The target was a HEPN AbiU2-like domain-containing protein from Peribacillus.

Target sequence: MSKHKTDDILIRQVPILRDFLYHYATYKELIHNENNLSGSKLFWKFTTDAHLLTSVNYWCMVFGSTSNPTHYSKVDFTEEYNYVPFKEYFLEVLNMTHEDYTKYWLKIKGFRDKFSAHREIGYKEPAPYLDIAHKVALHYVSWLEKYITMSSLEMMVEQYQEELQPMIESFKVK

Starting minibinder: SLSPERRAAVEASVREASAVLGLPPPDPEHPADMFELLRRLGRTKSPKARRARASVYINYYLMAEELERR

Here is the predicted structure of the unmutated complex.
Amino acid sequence: MSKHKTDDILIRQVPILRDFLYHYATYKELIHNENNLSGSKLFWKFTTDAHLLTSVNYWCMVFGSTSNPTHYSKVDFTEEYNYVPFKEYFLEVLNMTHEDYTKYWLKIKGFRDKFSAHREIGYKEPAPYLDIAHKVALHYVSWLEKYITMSSLEMMVEQYQEELQPMIESFKVK
Amino acid sequence: SLSPERRAAVEASVREASAVLGLPPPDPEHPADMFELLRRLGRTKSPKARRARASVYINYYLMAEELERR
């Protein structure tokens, strides 16, 4: 079996991580202003749901099943002198047990599987809580930055959030 | 326009790639040839070359997107 090289994985994975962070930020802003935006309530509902689904899908491409070609476990920096494995420290940062994280992970993956397979009106489960997924992604990006030279994705998202604010404000009910 | 942090990251990635390949660092009079850097790094099988290739590719990709969003 051929193995994917770390550079080829990172080239695809980093844009997925960036896009997750953008969609998450947009989803959070829209849900925060839910029912306070002018215009079609149906339009805002579908728009918010699209960002939620895209956030979950992109997160799962990196942190979901190991079958994903961009899964975080396929990135190999073990030849670095000061190598620190990502998964050995992220539970401590999250302040979660392995059991708690596994339950959360199954909930996210289950939502992605059911929502994608049942795009129709029959899906009834509540949207998953994404703040933990967001923390995992931020810590992973910080871990990557120890080993590759790249500008801060977190700063890119902060700039995007600042750009988003006046647009959202223009739609608020007066 | 390009943020100072993006510019610095692009320049750092190019300097790192040049060093890995044994090339002199680029300057404004002799700018880096990104395609040549990526091509040479792709043929080099060291972990250092792989990281440098990823770094150059990612930073140029993110830079191009930032400039286009204006």

All structures and binding outcomes here were computed, and none was measured.

## Mutant 1: E16N/R51H/I58Y

Our calculations indicated that E16N/R51H/I58Y strongly disfavored complex formation, leaving no reliable pose. In the parent (the best design so far, here the starting one), Glu16 hydrogen-bonded to the target's Thr149, and Ile58 rested against its Leu10 and Val14. Arg51 lay against the target's Phe77, Tyr147 and Ile148 and formed a salt bridge with Glu80. A shorter, mostly neutral histidine would struggle to do both jobs, though any of the replacements could have been responsible.

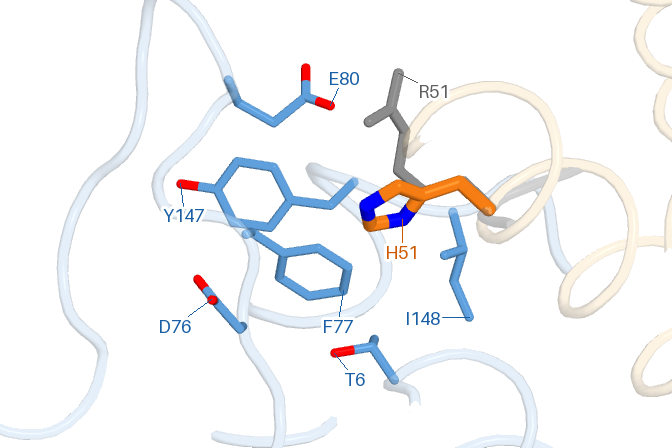
R51H overlaid on the parent's pose near Phe77, Glu80, Tyr147 and Ile148, with the old side chain gray, the new one orange and target residues blue. Only one of the repeated predictions is pictured each time, with dashes for its possible hydrogen bonds; the text goes by what most predictions agree on, which may be fewer bonds.

## Mutant 2: A12V/S13A/I58M

With A12V/S13A/I58M, predicted association deteriorated sharply, and no dependable complex emerged. The binder's Ala12 and Ser13 had only grazed the target's Thr149. Methionine kept position 58 hydrophobic, but its flexible chain may have fitted the target's Leu10 and Val14 less well than branched isoleucine.

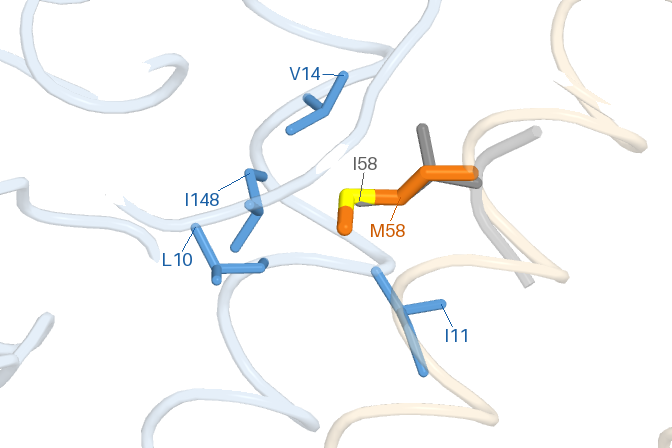
I58M beside the target's Leu10, Ile11, Val14 and Ile148.

## Mutant 3: E5D/R6Q/Y61D

Adding E5D/R6Q/Y61D was predicted to make binding tighter, and this mutant became the parent. Asp5 kept the contact with the target's Met155 and added a hydrogen bond to its Ser152 backbone. Gln6 only brushed the target's Ser151 and Met156, giving up the arginine's hydrogen bond and packing. On helix 3, Tyr61 had leaned on the target's Pro15, whereas Asp61 paired with its Arg18, taking over that salt bridge from the binder's Glu65. The new polar contacts plausibly outweighed the losses.

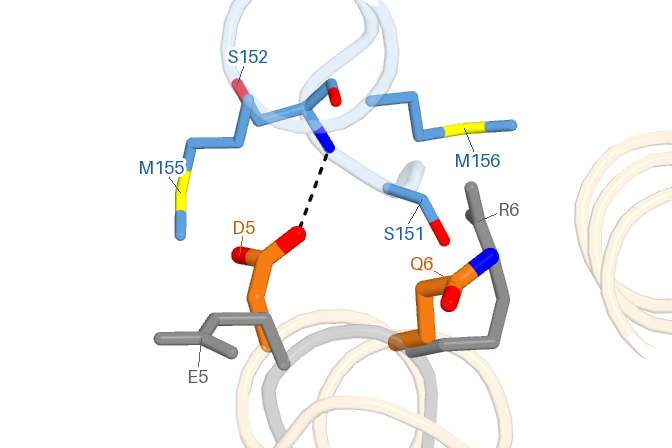
E5D and R6Q near the target's Ser151, Ser152, Met155 and Met156.

## Mutant 4: D5E/E16A/D61Y

In a word, the prediction for D5E/E16A/D61Y was "worse". Glu5 still reached the target's Ser152 backbone, so that bond did not require aspartate. Ala16 could not hydrogen-bond to the target's Thr149, and Tyr61 returned to its Pro15, handing the Arg18 salt bridge back to the binder's Glu65. The binder's Ala9 and Leu62 also lost contact with the target's Met150 and Leu153, respectively.

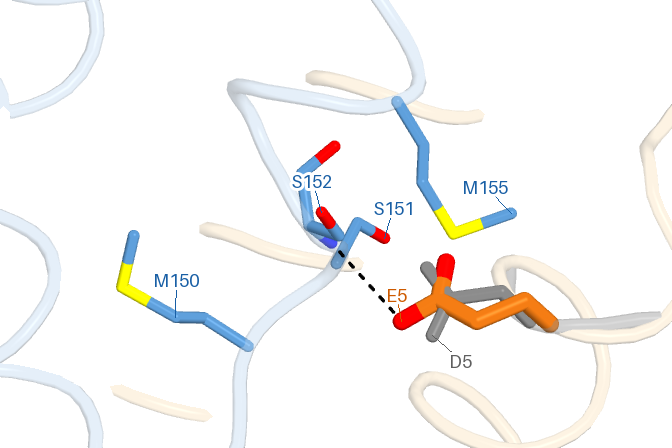
D5E beside the target's Met150, Ser151, Ser152 and Met155.

## Mutant 5: A9E/R51S/Y57F

Where A9E/R51S/Y57F was made, predicted affinity fell steeply and the binder found no convincing position. Ala9 had sat against the target's Met150 and Ser151, where a long, charged glutamate may not fit. Serine offered neither the reach nor the charge of Arg51. Phe57 kept the ring that had touched the target's Ile11 and looked the mildest change.

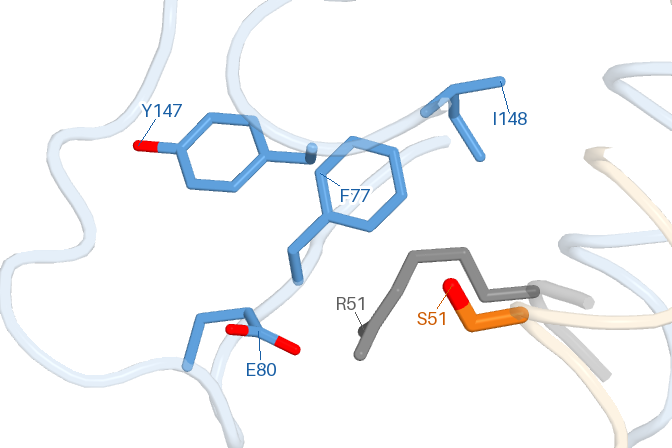
R51S overlaid on the parent's pose near the target's Phe77, Glu80, Tyr147 and Ile148.

## Mutant 6: A12M/R51M/N59W

With A12M/R51M/N59W, computed binding came out far weaker than the parent's, with no trustworthy pose. Met51 retained a long chain but could not form a salt bridge with the target's Glu80. Asn59 had hydrogen-bonded to the backbone of the target's Thr149 and Ser151 while touching Met150, an arrangement tryptophan could hardly copy. Met12 added bulk near the same loop.

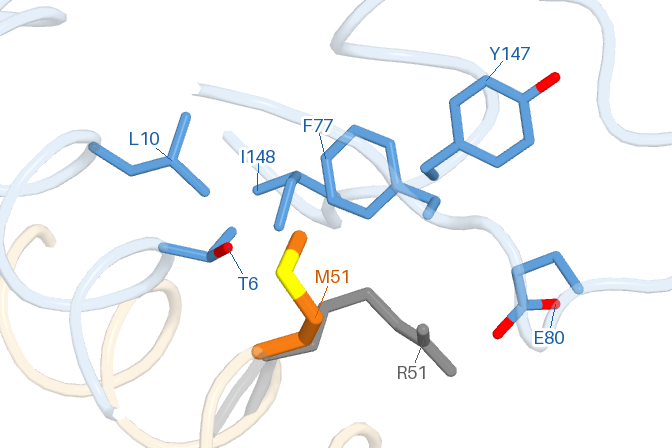
R51M overlaid on the parent's pose among the target's Leu10, Phe77, Glu80, Tyr147 and Ile148.

## Mutant 7: A9V/A54N/D61F

Our calculations indicated that A9V/A54N/D61F heavily disfavored the complex, whose arrangement became uncertain. Both alanines had lain directly on the target, Ala9 on Met150 and Ser151 and Ala54 on Asp7 and Leu10, so larger residues may have pushed the surfaces apart. Phe61 also removed the charge that had paired with the target's Arg18.

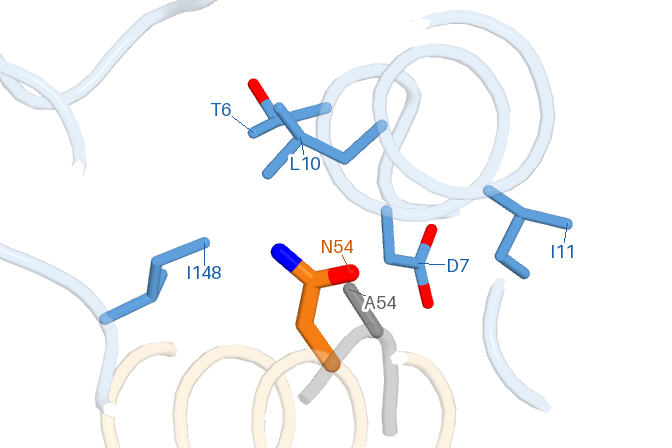
A54N near the target's Thr6, Asp7, Leu10, Ile11 and Ile148.

## Mutant 8: Q6E/P47E/R53I

With Q6E/P47E/R53I, association seemed to deteriorate badly in the model, which gave no credible pose. Arg53 had formed salt bridges with the target's Asp7 and Asp8, which isoleucine cannot do. Glu47 put an acid where proline had touched the target's Glu79, and Glu6 added another at the interface's edge. Less positive charge and more negative charge probably suited this acidic surface poorly.

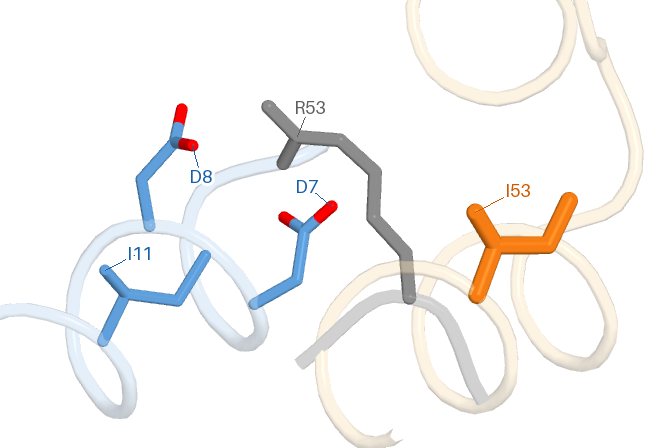
R53I overlaid on the parent's pose beside the target's Asp7, Asp8 and Ile11.

## Mutant 9: D33L/M34A/E66Y

Adding D33L/M34A/E66Y was expected to tighten binding, and all three replacements were carried forward. Glu66 had sat near the target's like-charged Glu163. Tyr66 removed that pairing and both packed against and hydrogen-bonded to the target's Gln159, while the binder's Ile58 picked up the target's Ile11. Positions 33 and 34, on helix 2, made no lasting target contact before or after. Tyrosine was the likeliest contributor, though it was not tested alone.

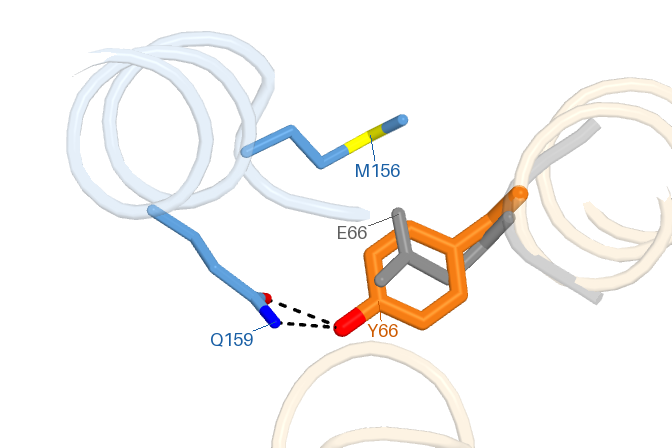
E66Y beside the target's Met156 and Gln159.

## Mutant 10: D5N/S55K/Y66A

The short verdict on D5N/S55K/Y66A was "much worse" for predicted binding. Asn5 preserved the aspartate's contacts, but Ala66 no longer reached the target's Gln159. Ser55 had hydrogen-bonded to the target's Thr149 backbone, whereas the longer Lys55 lay against its Ile148. The binder's Glu16 lost Thr149 too, its Pro47 left the target's Glu79, and its Arg51 gained a salt bridge with the target's Asp7. This suggested that the binder had shifted, perhaps to accommodate lysine.

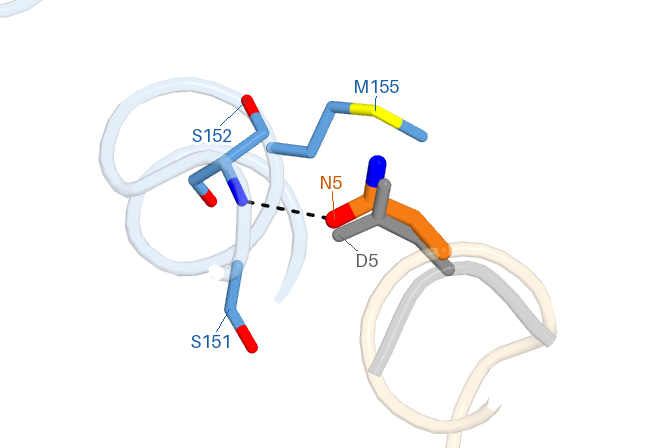
D5N near the target's Ser151, Ser152 and Met155.

## Mutant 11: E16D/I58R/L62F

Where E16D/I58R/L62F was made, modelled affinity dropped sharply and no clear binding mode remained. Arg58 brought a charge to the hydrophobic patch formed by the target's Leu10, Ile11 and Val14, a likely mismatch. Phe62 enlarged a residue that had fitted against the target's Val14 and Leu153, and Asp16 may have been too short to reach its Thr149.

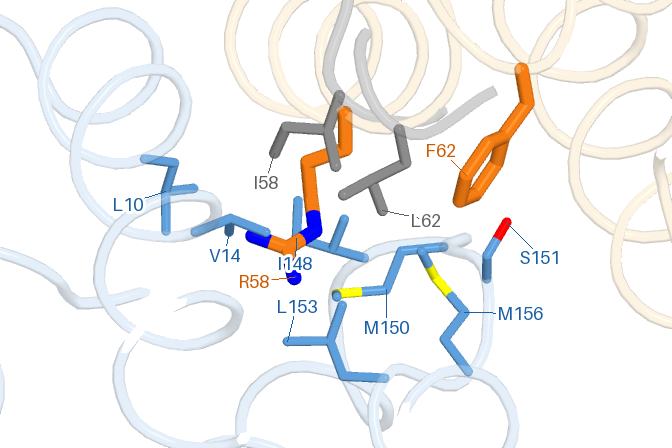
I58R and L62F overlaid on the parent's pose near the target's Leu10, Val14, Met150, Leu153 and Met156.

## Mutant 12: S13F/N59H/Y66E

With S13F/N59H/Y66E, predicted binding came out well below the parent's, without a reliable pose. Histidine can form hydrogen bonds, but its ring probably could not match those of Asn59 to the target's Thr149 and Ser151. Phe13 introduced bulk beside that loop, and Glu66 exchanged the ring on the target's Gln159 for the original acid.

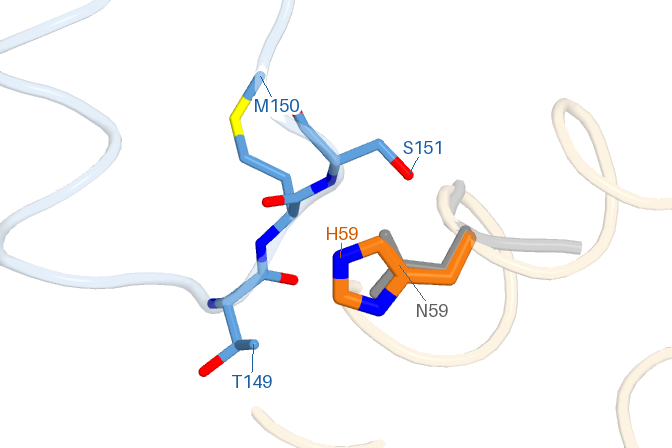
N59H beside the target's Thr149, Met150 and Ser151.

## Mutant 13: S13Q/R51L/A54M

Our calculations indicated that S13Q/R51L/A54M greatly disfavored complex formation and left the pose unresolved. In this parent, Arg51 formed salt bridges with both Glu79 and Glu80 of the target, and leucine could keep neither. Met54 may have crowded the target's Asp7 and Leu10, while Gln13 lengthened a residue near its Thr149.

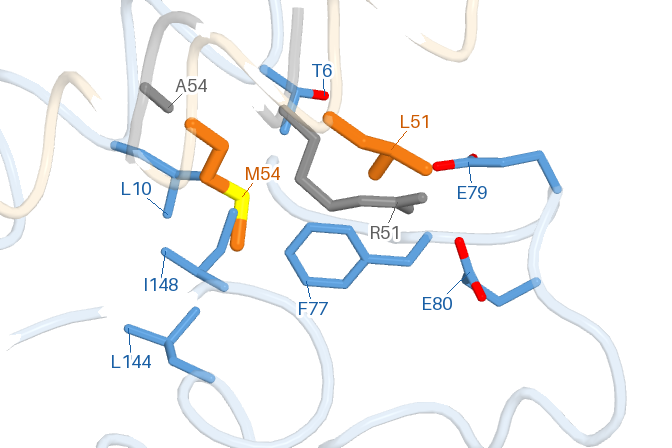
R51L and A54M overlaid on the parent's pose near the target's Leu10, Phe77, Glu79, Glu80 and Ile148.

## Mutant 14: R50D/L62F/E65Y

With R50D/L62F/E65Y, predicted association deteriorated greatly. Asp50 traded a like-charge pairing with the target's Lys5 for a salt bridge, but now faced its acidic Asp7. Phe62 kept the target's Val14 and Leu153 and spread onto Arg18, Met150, Ser151 and Met156. Tyr65 added the target's Tyr22 to the glutamate's contact with Arg18, while the binder's Ile58 lost the target's Ile11. The broader packing did not explain the outcome, though repulsion from Asp7 or crowding around Phe62 might have contributed.

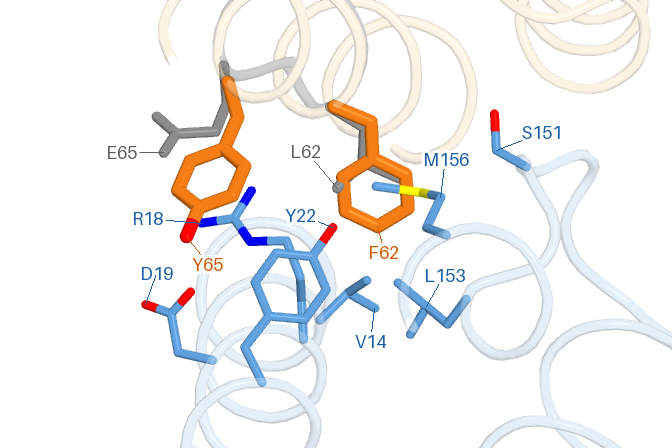
L62F and E65Y among the target's Val14, Arg18, Tyr22, Leu153 and Met156.

## Mutant 15: A12G/T44S/E65F

Adding A12G/T44S/E65F was predicted to strengthen binding, making this the new parent. Glu65 had only rested against the target's Arg18, whereas Phe65 covered Arg18, Tyr22 and Met156. The binder's Asp61 regained a salt bridge with Arg18, and its Leu62 moved from the target's Val14 onto Arg18. Gly12 still just skimmed the target's Thr149, and loop position 44 stayed clear of the interface. The ring seemed the best explanation, although the similar Tyr65 in mutant 14 had not overcome its accompanying changes.

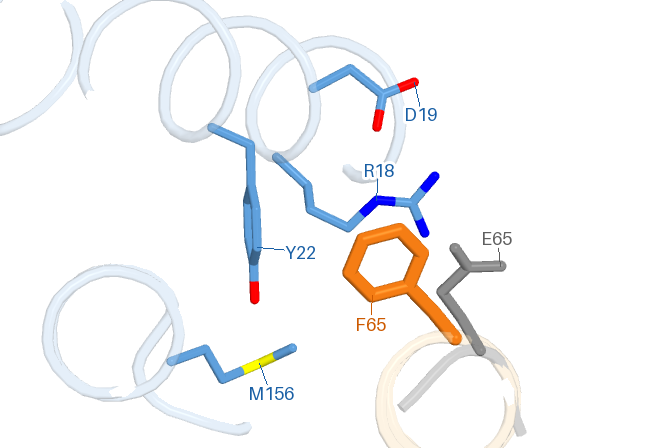
E65F beside the target's Arg18, Asp19, Tyr22 and Met156.

## Mutant 16: Q6E/I58V/F65E

Summed up briefly, Q6E/I58V/F65E was predicted to be far worse, with no believable complex. Glu65 gave up the aromatic packing on the target's Arg18, Tyr22 and Met156. Val58, one carbon shorter than isoleucine, may have left a gap at the target's Leu10 and Val14. Glu6 had also appeared in mutant 8, but its slight contacts offered no clear reason for harm.

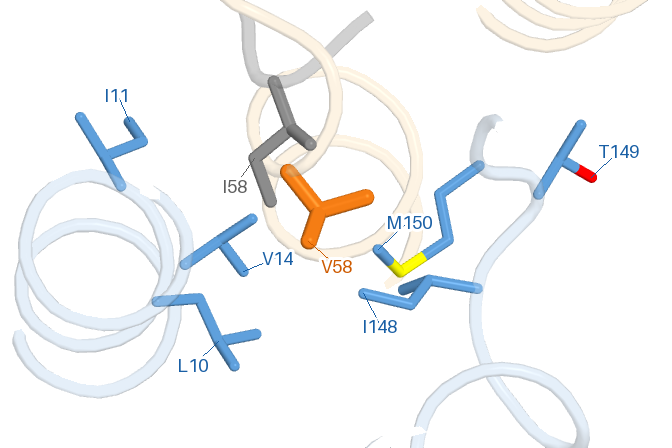
I58V overlaid on the parent's pose near the target's Leu10, Ile11, Val14 and Ile148.

## Mutant 17: R51L/A54G/S55V

Where R51L/A54G/S55V was made, computed affinity plunged and the pose was again undetermined. Leu51 lacked the charge for the target's Glu79 and Glu80. Gly54 removed the methyl group resting on its Asp7 and Leu10 and may have loosened helix 3. Val55 had no hydroxyl to offer the target's Thr149 backbone.

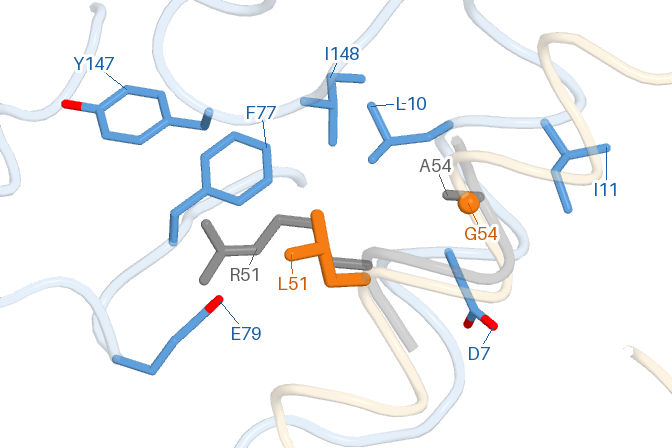
R51L and A54G overlaid on the parent's pose near the target's Asp7, Leu10, Phe77, Glu79 and Ile148.

## The resulting design and the target's preferences

Mutant 15 was the best overall, with a confidently modelled interface and much stronger predicted binding than the starting design. It carried E5D/R6Q/A12G/D33L/M34A/T44S/Y61D/E65F/E66Y.

Final sequence: SLSPDQRAAVEGSVREASAVLGLPPPDPEHPALAFELLRRLGRSKSPKARRARASVYINYDLMAFYLERR

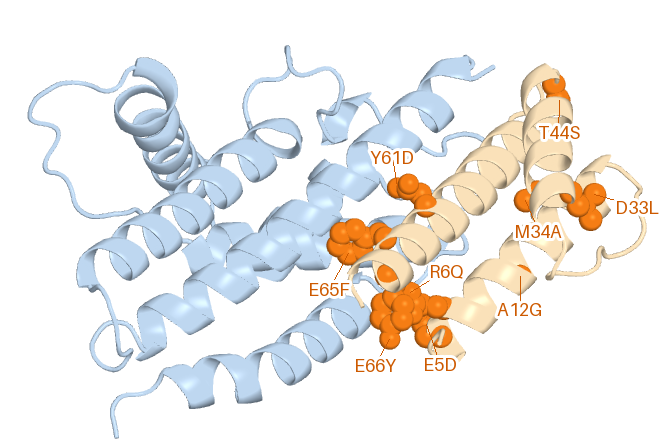
The final complex, with the target pale blue, the binder pale orange and side chains that differ from the start as orange spheres.

Because replacements always came in threes, the preferences at single positions remained inferences. The predictions favored letting helix 3 carry most of the interface, with Arg50, Arg51 and Arg53 facing the target's acidic Asp7, Asp8, Glu79 and Glu80. They favored a small alanine at 54, followed by Tyr57, Ile58 and Leu62 along the target's hydrophobic surface. Every mutant that replaced Arg51, Ala54, Ile58 or Asn59 lost a reliable pose.

Along the target's loop from Thr149 to Ser152, the predictions favored hydrogen bonds from the binder's Asp5, Glu16, Ser55 and Asn59, with small residues at 9, 12 and 13. The gains came with changes at the edges of the interface, including an acid at 61 for the target's Arg18, phenylalanine at 65 for its Tyr22 and Met156, and tyrosine at 66 for its Gln159. They argued against acids facing the target's acids, charge on its hydrophobic patch, and extra bulk where the binder already fitted closely.